Tuning a minibinder against FtsK/SpoIIIE

The target is the cell division protein FtsK/SpoIIIE from Actinomycetota, possibly just one domain of it.

Target sequence: MSLLEFWPDYGPGPLLTEDGKPADLQSLGLSGELVEELECWNGQYAEEKIPVDGNGDSAWLGEGRSLLLRTRDALACDVEVVVTEPWWGEDPT

Starting binder: GPRPRKWLERLTPPEREILRFLLYFANNNGLMTVRERLEASAKYPPEHRLVFFLIYRYVKREYEAREAAAQ

Folding the sequences together gives this model.
């Protein structure tokens, strides 16, 4: 079982290997469209997007939560995506 | 003052102890793994866990900048 972390940041992302390095999104079997969406969304990351002082950017955070779920659904069953930060939440449904 | 840094100046004493801990850890061990972050953050009450990860992102950025400059 491979483990990845959902962690948008400056630079390549938003998936990190356990060692904290950017995962190669092309190698994960994701559709080209999903890879482009992940990369575009991650490229919008800036410090004010997360709740540093206030609520952050709620639209960007909501898009991220949706991308997290879509990525989990698209990955092979032997790849797990985890979150550590509290603002990504779990799917409440 | 710079907008991102103002929240650091407003940390309460317990929150500042989180900053001290995370800086100490990074200086001695490098950045935390996924499991280390989950375990360390779980020791704090919920109101401090959000702040833990805000502080961690700051510490991570400072650590990575220091490592890059040391090349």
């Amino acid at each position: 079982m491979s483990l990845l972390e959902f962690w948008p940041d400056y630079g390549p992302g938003p998936l990190l290997t356990e060692d904290g390095k950017p995962a190669d999104l092309q190698s994960l079997g994701l559709s080209g469209e999903l890879v482009e969406e992940l990369e575009c969304w991650n490229g919008q990351y800036a410090e004010e997007k997360i709740p540093v002082d206030g609520n952050g950017d709620s639209a960007w955070l909501g898009e991220g939560r949706s991308l997290l779920l879509r990525t989990r659904d698209a990955l092979a069953c032997d790849v797990e995506v985890v979150v550590t930060e509290p603002w990504w939440g779990e799917d409440p449904t | 003052g710079p907008r991102p840094r103002k929240w650091l100046e407003r940390l309460t004493p317990p929150e500042r102890e989180i900053l001290r801990f995370l800086l100490y850890f990074a200086n001695n061990n490098g950045l935390m793994t996924v499991r280390e972050r989950l375990e360390a953050s779980a020791k704090y009450p919920p109101e401090h866990r959000l702040v833990f990860f805000l502080i961690y992102r700051y510490v991570k950025r400072e650590y990575e900048a220091r490592e890059a400059a040391a090349q």

Every structure and effect here comes from comparing computed models, and nothing is measured.

Problem: The first parent is the starting binder. Its Pro4 touches the target's Glu47, while Val34 packs against the target's Glu5 and Arg37 salt-bridges to it. Does swapping Pro4 to Phe, Val34 to Arg and Arg37 to Asp damage the interface?

Solution: No, predicted binding holds, and the parent stays. Asp37 has no steady partner, but Arg34 takes over the Glu5 bridge, which may compensate. Phe4 reaches the target's Val52, while the binder's Phe53 loses some packing.

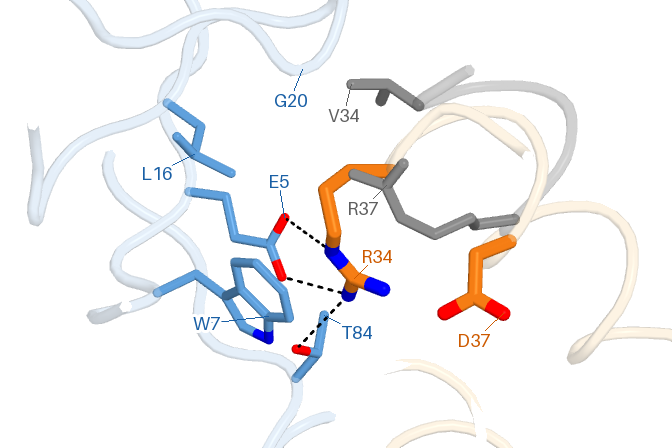
Val34 to Arg and Arg37 to Asp near the target's Glu5 and Thr84, with old side chains gray, new ones orange and target residues blue. Only one of the repeated predictions is pictured each time, with dashes for its possible hydrogen bonds; the text follows the consensus of the predictions, so the two can differ.

Problem: The binder's Trp7 rests on the target's Val52. Arg57 and Lys60 both bridge to the target's Asp9, and Arg57 also to Glu85. What happens with Trp7 to Val, Arg57 to Leu and Lys60 to Arg?

Solution: Binding likely drops sharply, and no reliable complex emerges. Losing Arg57's charge is a plausible cause, though the swaps cannot be separated.

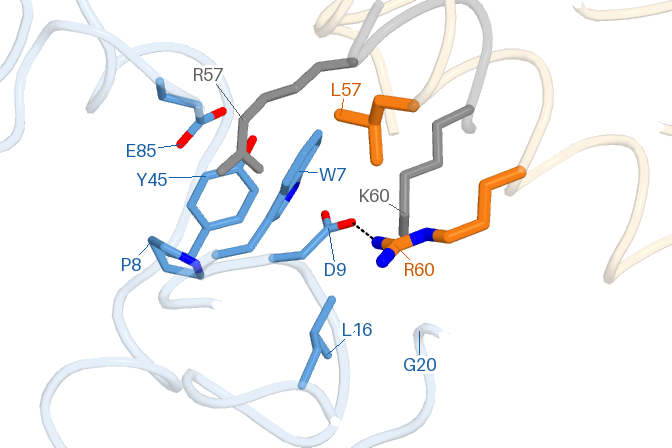
Arg57 to Leu and Lys60 to Arg near the target's Trp7, Asp9 and Glu85.

Problem: Phe53, in the binder's fourth helix, lies across the target's Thr84, Glu85, Pro86 and Trp87. Would Phe53 to Arg make the binder better?

Solution: Probably not; it looks far worse. Arg53 hydrogen-bonds to the target's backbone at Thr84 and Thr93, but those bonds apparently cannot replace the ring's broad packing.

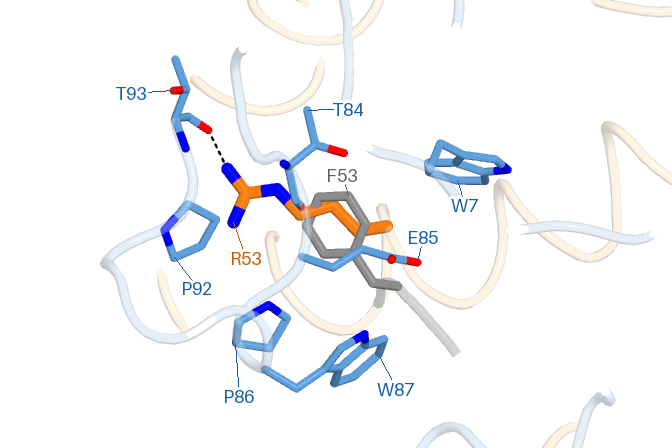
Phe53 to Arg beside the target's Thr84, Trp87 and Thr93.

Problem: The binder's Arg57, Lys60 and Arg61 pair with the target's acidic Asp9, Glu85 and Glu47. Do Arg57 to Trp, Lys60 to Leu and Arg61 to Leu hurt the interface?

Solution: Yes, binding likely suffers badly, with no trustworthy placement of the binder. Stripping positive charge from this helix probably leaves those acids unpartnered.

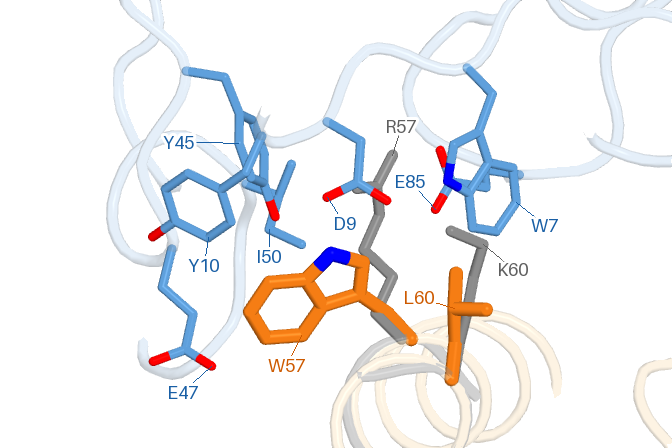
Arg57 to Trp and Lys60 to Leu near the target's Asp9 and Glu85.

Problem: The binder's Val34 touches the target's Glu5, Leu54 packs against Pro51, Val52 and Trp87, and Arg61 bridges to Glu47. How does binding respond to Val34 to Asn, Leu54 to Phe and Arg61 to Asn?

Solution: It likely goes down. The asparagines hydrogen-bond to the target's Glu5 and Asp9, but the Glu47 bridge disappears and Phe54 leaves Pro51 and Trp87. Either loss could be responsible.

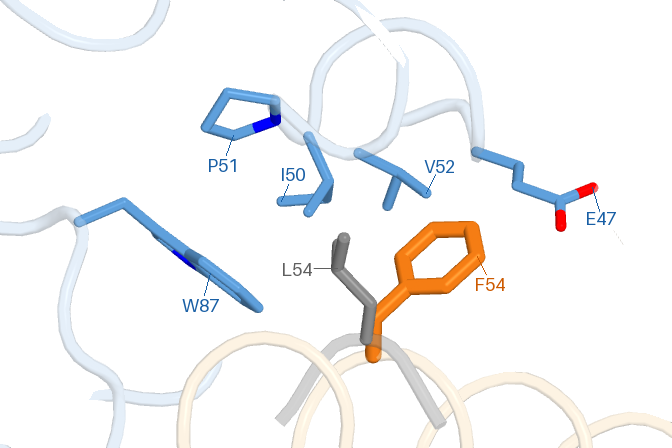
Leu54 to Phe among the target's Ile50, Pro51, Val52 and Trp87.

Problem: Leu50, in the binder's fourth helix, sits against the target's Pro86 and Trp87. Would Leu50 to Ile improve the binder?

Solution: Probably, yes, and this mutant becomes the parent. Isoleucine touches the same residues, so the contacts do not explain the gain. Its branching may simply fit this nonpolar patch better.

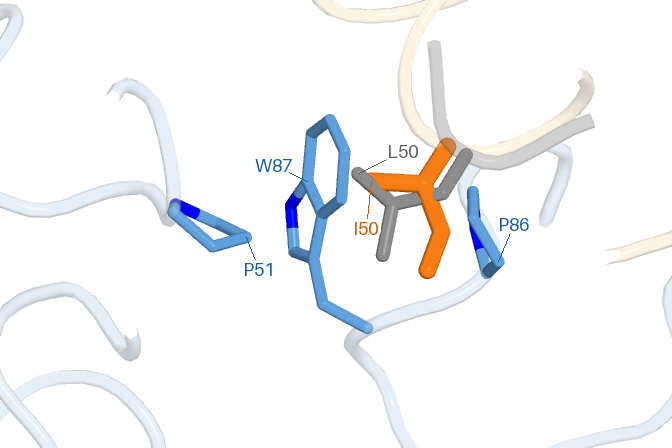
Leu50 to Ile beside the target's Pro86 and Trp87.

Problem: The binder's Arg57 bridges to the target's Asp9 and Glu85, hydrogen-bonds to Tyr45 and the Pro8 backbone, and packs against Trp7, Tyr45 and Ile50. Does Arg57 to Lys damage the interface?

Solution: Yes, binding likely suffers. Lysine keeps the salt bridges but loses the Tyr45 hydrogen bond, and the binder's Lys60 lets go of Asp9. Arginine's broad, flat tip seems to offer more than charge.

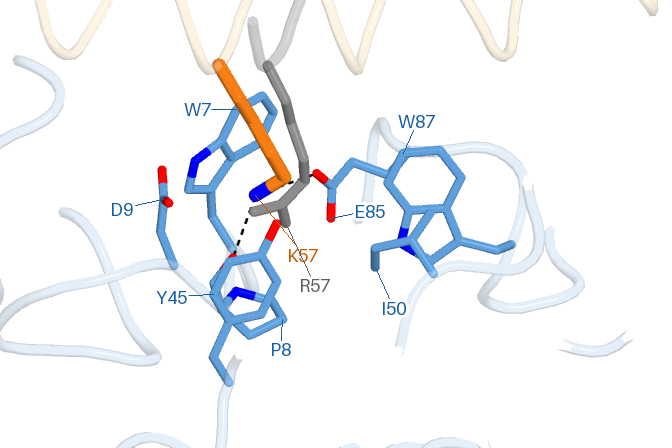
Arg57 to Lys among the target's Asp9, Tyr45 and Glu85.

Problem: In this parent, the binder's Phe53 touches the target's Trp7 as well as Thr84 through Trp87. What happens to binding with Phe53 to Ser?

Solution: It likely falls a long way. Serine reaches only the target's Glu85 and Trp87, and is probably too small to fill the space.

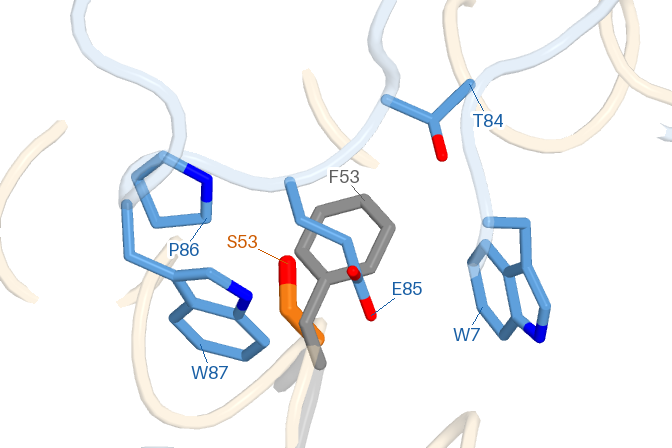
Phe53 to Ser near the target's Trp7, Glu85 and Trp87.

Problem: The binder's Arg57 combines packing with polar bonds to the target's Pro8, Asp9, Tyr45 and Glu85. Would Arg57 to Trp alone be an improvement?

Solution: Probably not; it looks worse. The binder shifts, and Trp57 packs against the target's Trp7, Glu47, Ile50, Val52 and Trp87. That seems only partial compensation for the lost polar bonds.

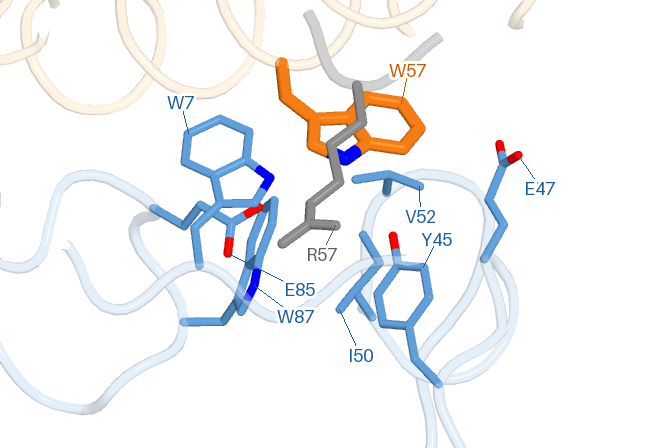
Arg57 to Trp among the target's Trp7, Ile50, Val52 and Trp87.

Problem: The binder's Val34 meets the target's Glu5, Phe53 covers Thr84 through Trp87, and Leu54 lies on Ile50 through Val52 and Trp87. Do Val34 to His, Phe53 to Tyr and Leu54 to Asn harm the interface?

Solution: Yes, predicted binding is much weaker. His34 adds contacts and Tyr53 keeps most of the old ring's, but Asn54 holds only the target's Val52. A polar residue on that greasy patch is one suspect.

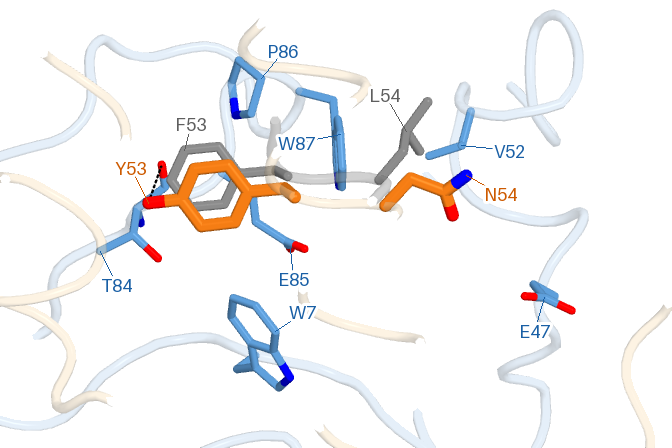
Phe53 to Tyr and Leu54 to Asn near the target's Val52, Pro86 and Trp87.

Problem: The binder's Arg10 bridges to the target's Asp53, Arg37 bridges to Glu5, and Leu38 touches Thr84 and Pro92. What follows from Arg10 to Phe, Arg37 to Tyr and Leu38 to Trp?

Solution: Binding likely plunges, and the docking becomes too uncertain to read. Lost charge pairs or crowding by the rings could explain it.

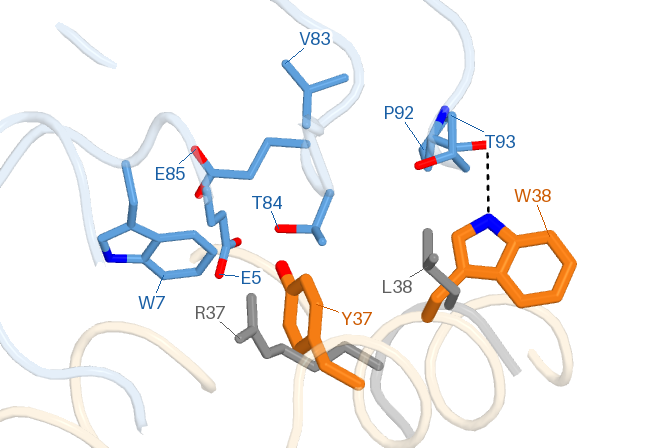
Arg37 to Tyr and Leu38 to Trp near the target's Glu5, Thr84 and Pro92.

Problem: The binder's Phe53 spans the target's Trp7 and Thr84 through Trp87. Would another nonpolar residue, Phe53 to Val, work better?

Solution: Probably not; it looks far worse. Valine touches only the target's Glu85, and the neighboring Leu54 loses packing too. Greasiness without reach appears insufficient.

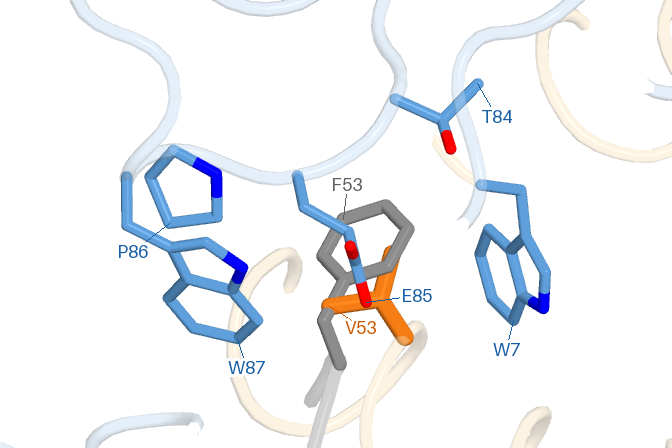
Phe53 to Val near the target's Glu85, Pro86 and Trp87.

Problem: Arg37, in the binder's third helix, bridges to the target's Glu5 and hydrogen-bonds to Thr84. Does Arg37 to Ile damage the interface?

Solution: Yes, binding likely suffers greatly. Isoleucine merely packs against Thr84. Unlike in the first mutant, no other residue supplies a positive charge for Glu5, which may be the difference.

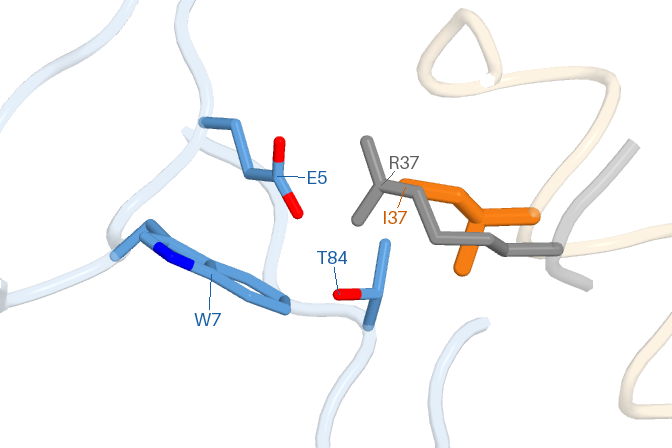
Arg37 to Ile near the target's Glu5 and Thr84.

Problem: The binder's Trp7 and Leu54 both touch the target's Val52, and Lys60 pairs with Asp9. What happens with Trp7 to Leu, Leu54 to Met and Lys60 to Arg?

Solution: Binding likely drops steeply. Arg60 keeps the bridge, but Leu7 only grazes Val52 and Met54 touches nothing else on the target. Thinner packing there is a plausible cause.

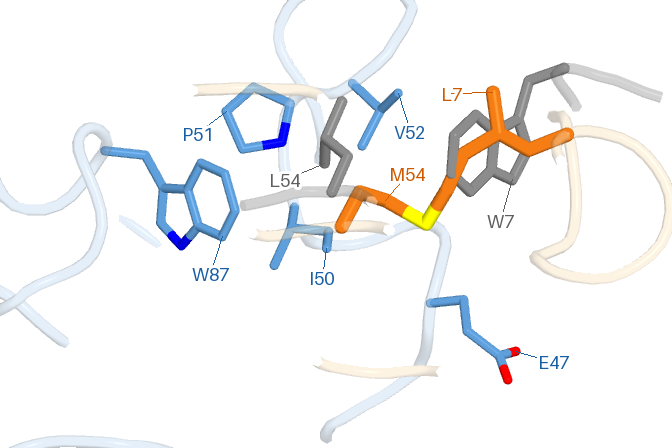
Trp7 to Leu and Leu54 to Met near the target's Pro51, Val52 and Trp87.

Problem: The binder's Phe53 packs against the target's Glu85, Pro86 and Trp87, among others. Would Phe53 to Lys make a better binder?

Solution: Probably not; it looks much worse. Lysine contacts only the target's Thr84, hydrogen-bonding to its backbone, and forms no bridge to Glu85. Like arginine, it seems a poor substitute for a ring.

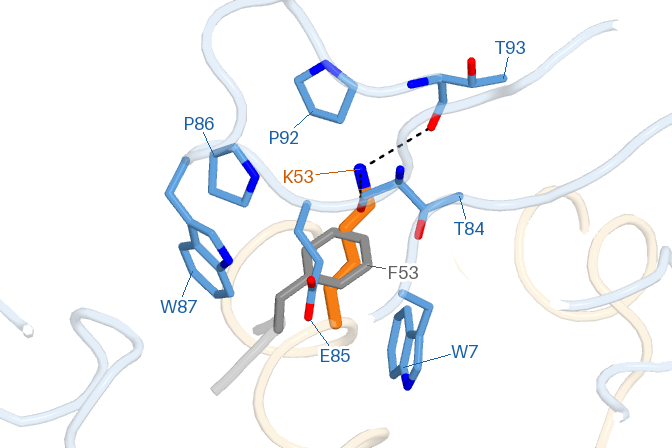
Phe53 to Lys near the target's Thr84, Glu85 and Trp87.

Problem: Arg3, in the binder's opening loop, just brushes the target's Glu47. Does reversing its charge, Arg3 to Glu, hurt the interface?

Solution: No, binding likely holds, and the parent is kept. Glu3 makes no lasting contact, so this position is probably too peripheral to matter.

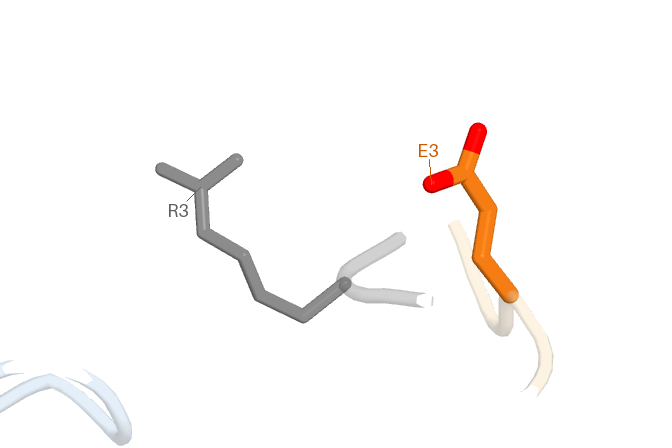
Arg3 to Glu, with no target residue close enough to draw.

Problem: The binder's Arg37 pairs with the target's Glu5, Leu38 rests on Thr84 and Pro92, and Arg57 pairs with Asp9 and Glu85. How does binding change with Arg37 to Val, Leu38 to Arg and Arg57 to Lys?

Solution: It likely falls sharply, leaving no dependable complex. Lys57 and a nonpolar residue at 37 each looked harmful alone, so Arg38 need not be to blame.

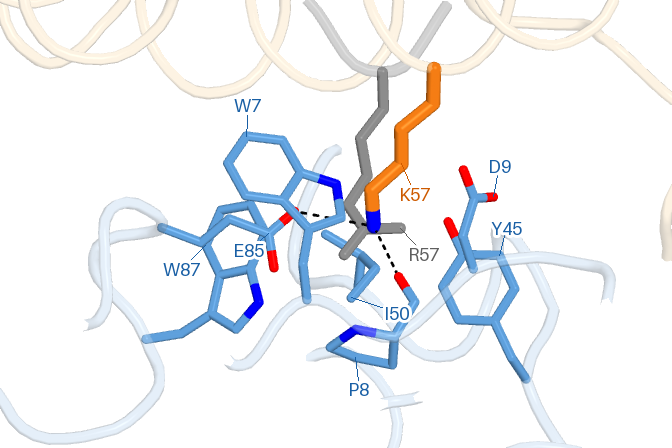
Arg57 to Lys near the target's Asp9, Tyr45 and Glu85.

Problem: The binder's Arg57 sits against the target's aromatic Trp7 and Tyr45 while bridging to Asp9 and Glu85. Would Arg57 to Phe help?

Solution: Probably not; it looks far worse. Phe57 touches only the target's Ile50 and Val52. It drops the polar bonds as tryptophan did, with less packing in return, which may explain the larger loss.

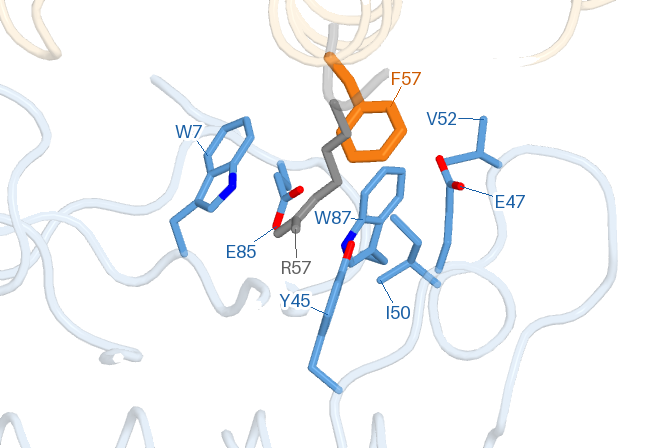
Arg57 to Phe near the target's Tyr45, Ile50 and Val52.

Problem: The binder's Tyr24 has no regular target contact, Val34 touches the target's Glu5, and Arg37 bonds to Glu5 and Thr84. Do Tyr24 to Asp, Val34 to Thr and Arg37 to Lys damage the interface?

Solution: No, they likely benefit binding, and this mutant becomes the parent. Thr34 hydrogen-bonds to the target's Glu5, packs against Leu3 and forms a backbone hydrogen bond with Glu18. Lys37 keeps the Glu5 bridge and touches the target's Trp7, while Asp24 stays out of contact. Better pairing around Glu5 may explain the gain, but no swap is tested alone.

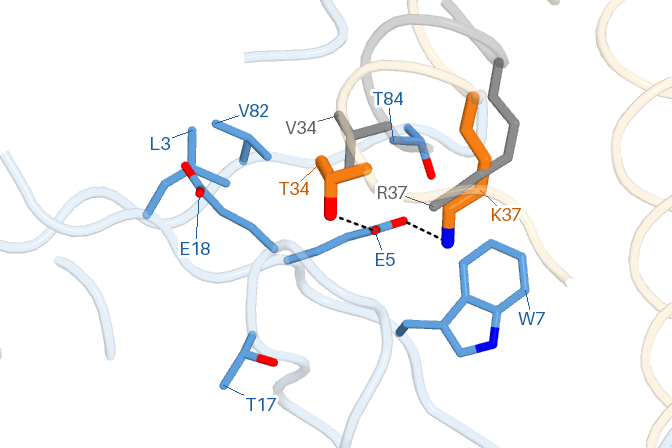
Val34 to Thr and Arg37 to Lys near the target's Leu3, Glu5, Trp7 and Glu18.

The best design overall carries Tyr24 to Asp, Val34 to Thr, Arg37 to Lys and Leu50 to Ile. Its interface is confidently modelled, and it is predicted to bind far better than the start.

Final binder: GPRPRKWLERLTPPEREILRFLLDFANNNGLMTTREKLEASAKYPPEHRIVFFLIYRYVKREYEAREAAAQ

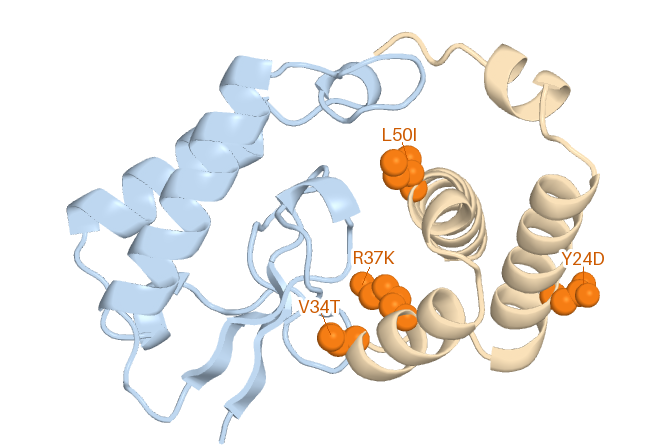
The final complex, with the target pale blue, the binder pale orange and the changed side chains as orange spheres.

The predictions favor a binder with a nonpolar center and positive charges facing the target's acids. The binder's fourth helix carries much of the interface: phenylalanine at 53 over the target's Thr84 through Trp87, isoleucine at 50 against Pro86, and arginine at 57 linking Asp9, Tyr45 and Glu85. The third helix should offer the target's Glu5 a positive charge, and does best with lysine at 37 alongside threonine at 34.

The binder's Trp7, Leu38 and Leu54 for packing, and Arg10 and Lys60 for charge pairing, also look worth keeping, though they are only ever swapped in groups. The models argue against small or charged residues at 53, against even lysine or an aromatic ring at 57, and against leaving the target's Glu5 without a charged partner.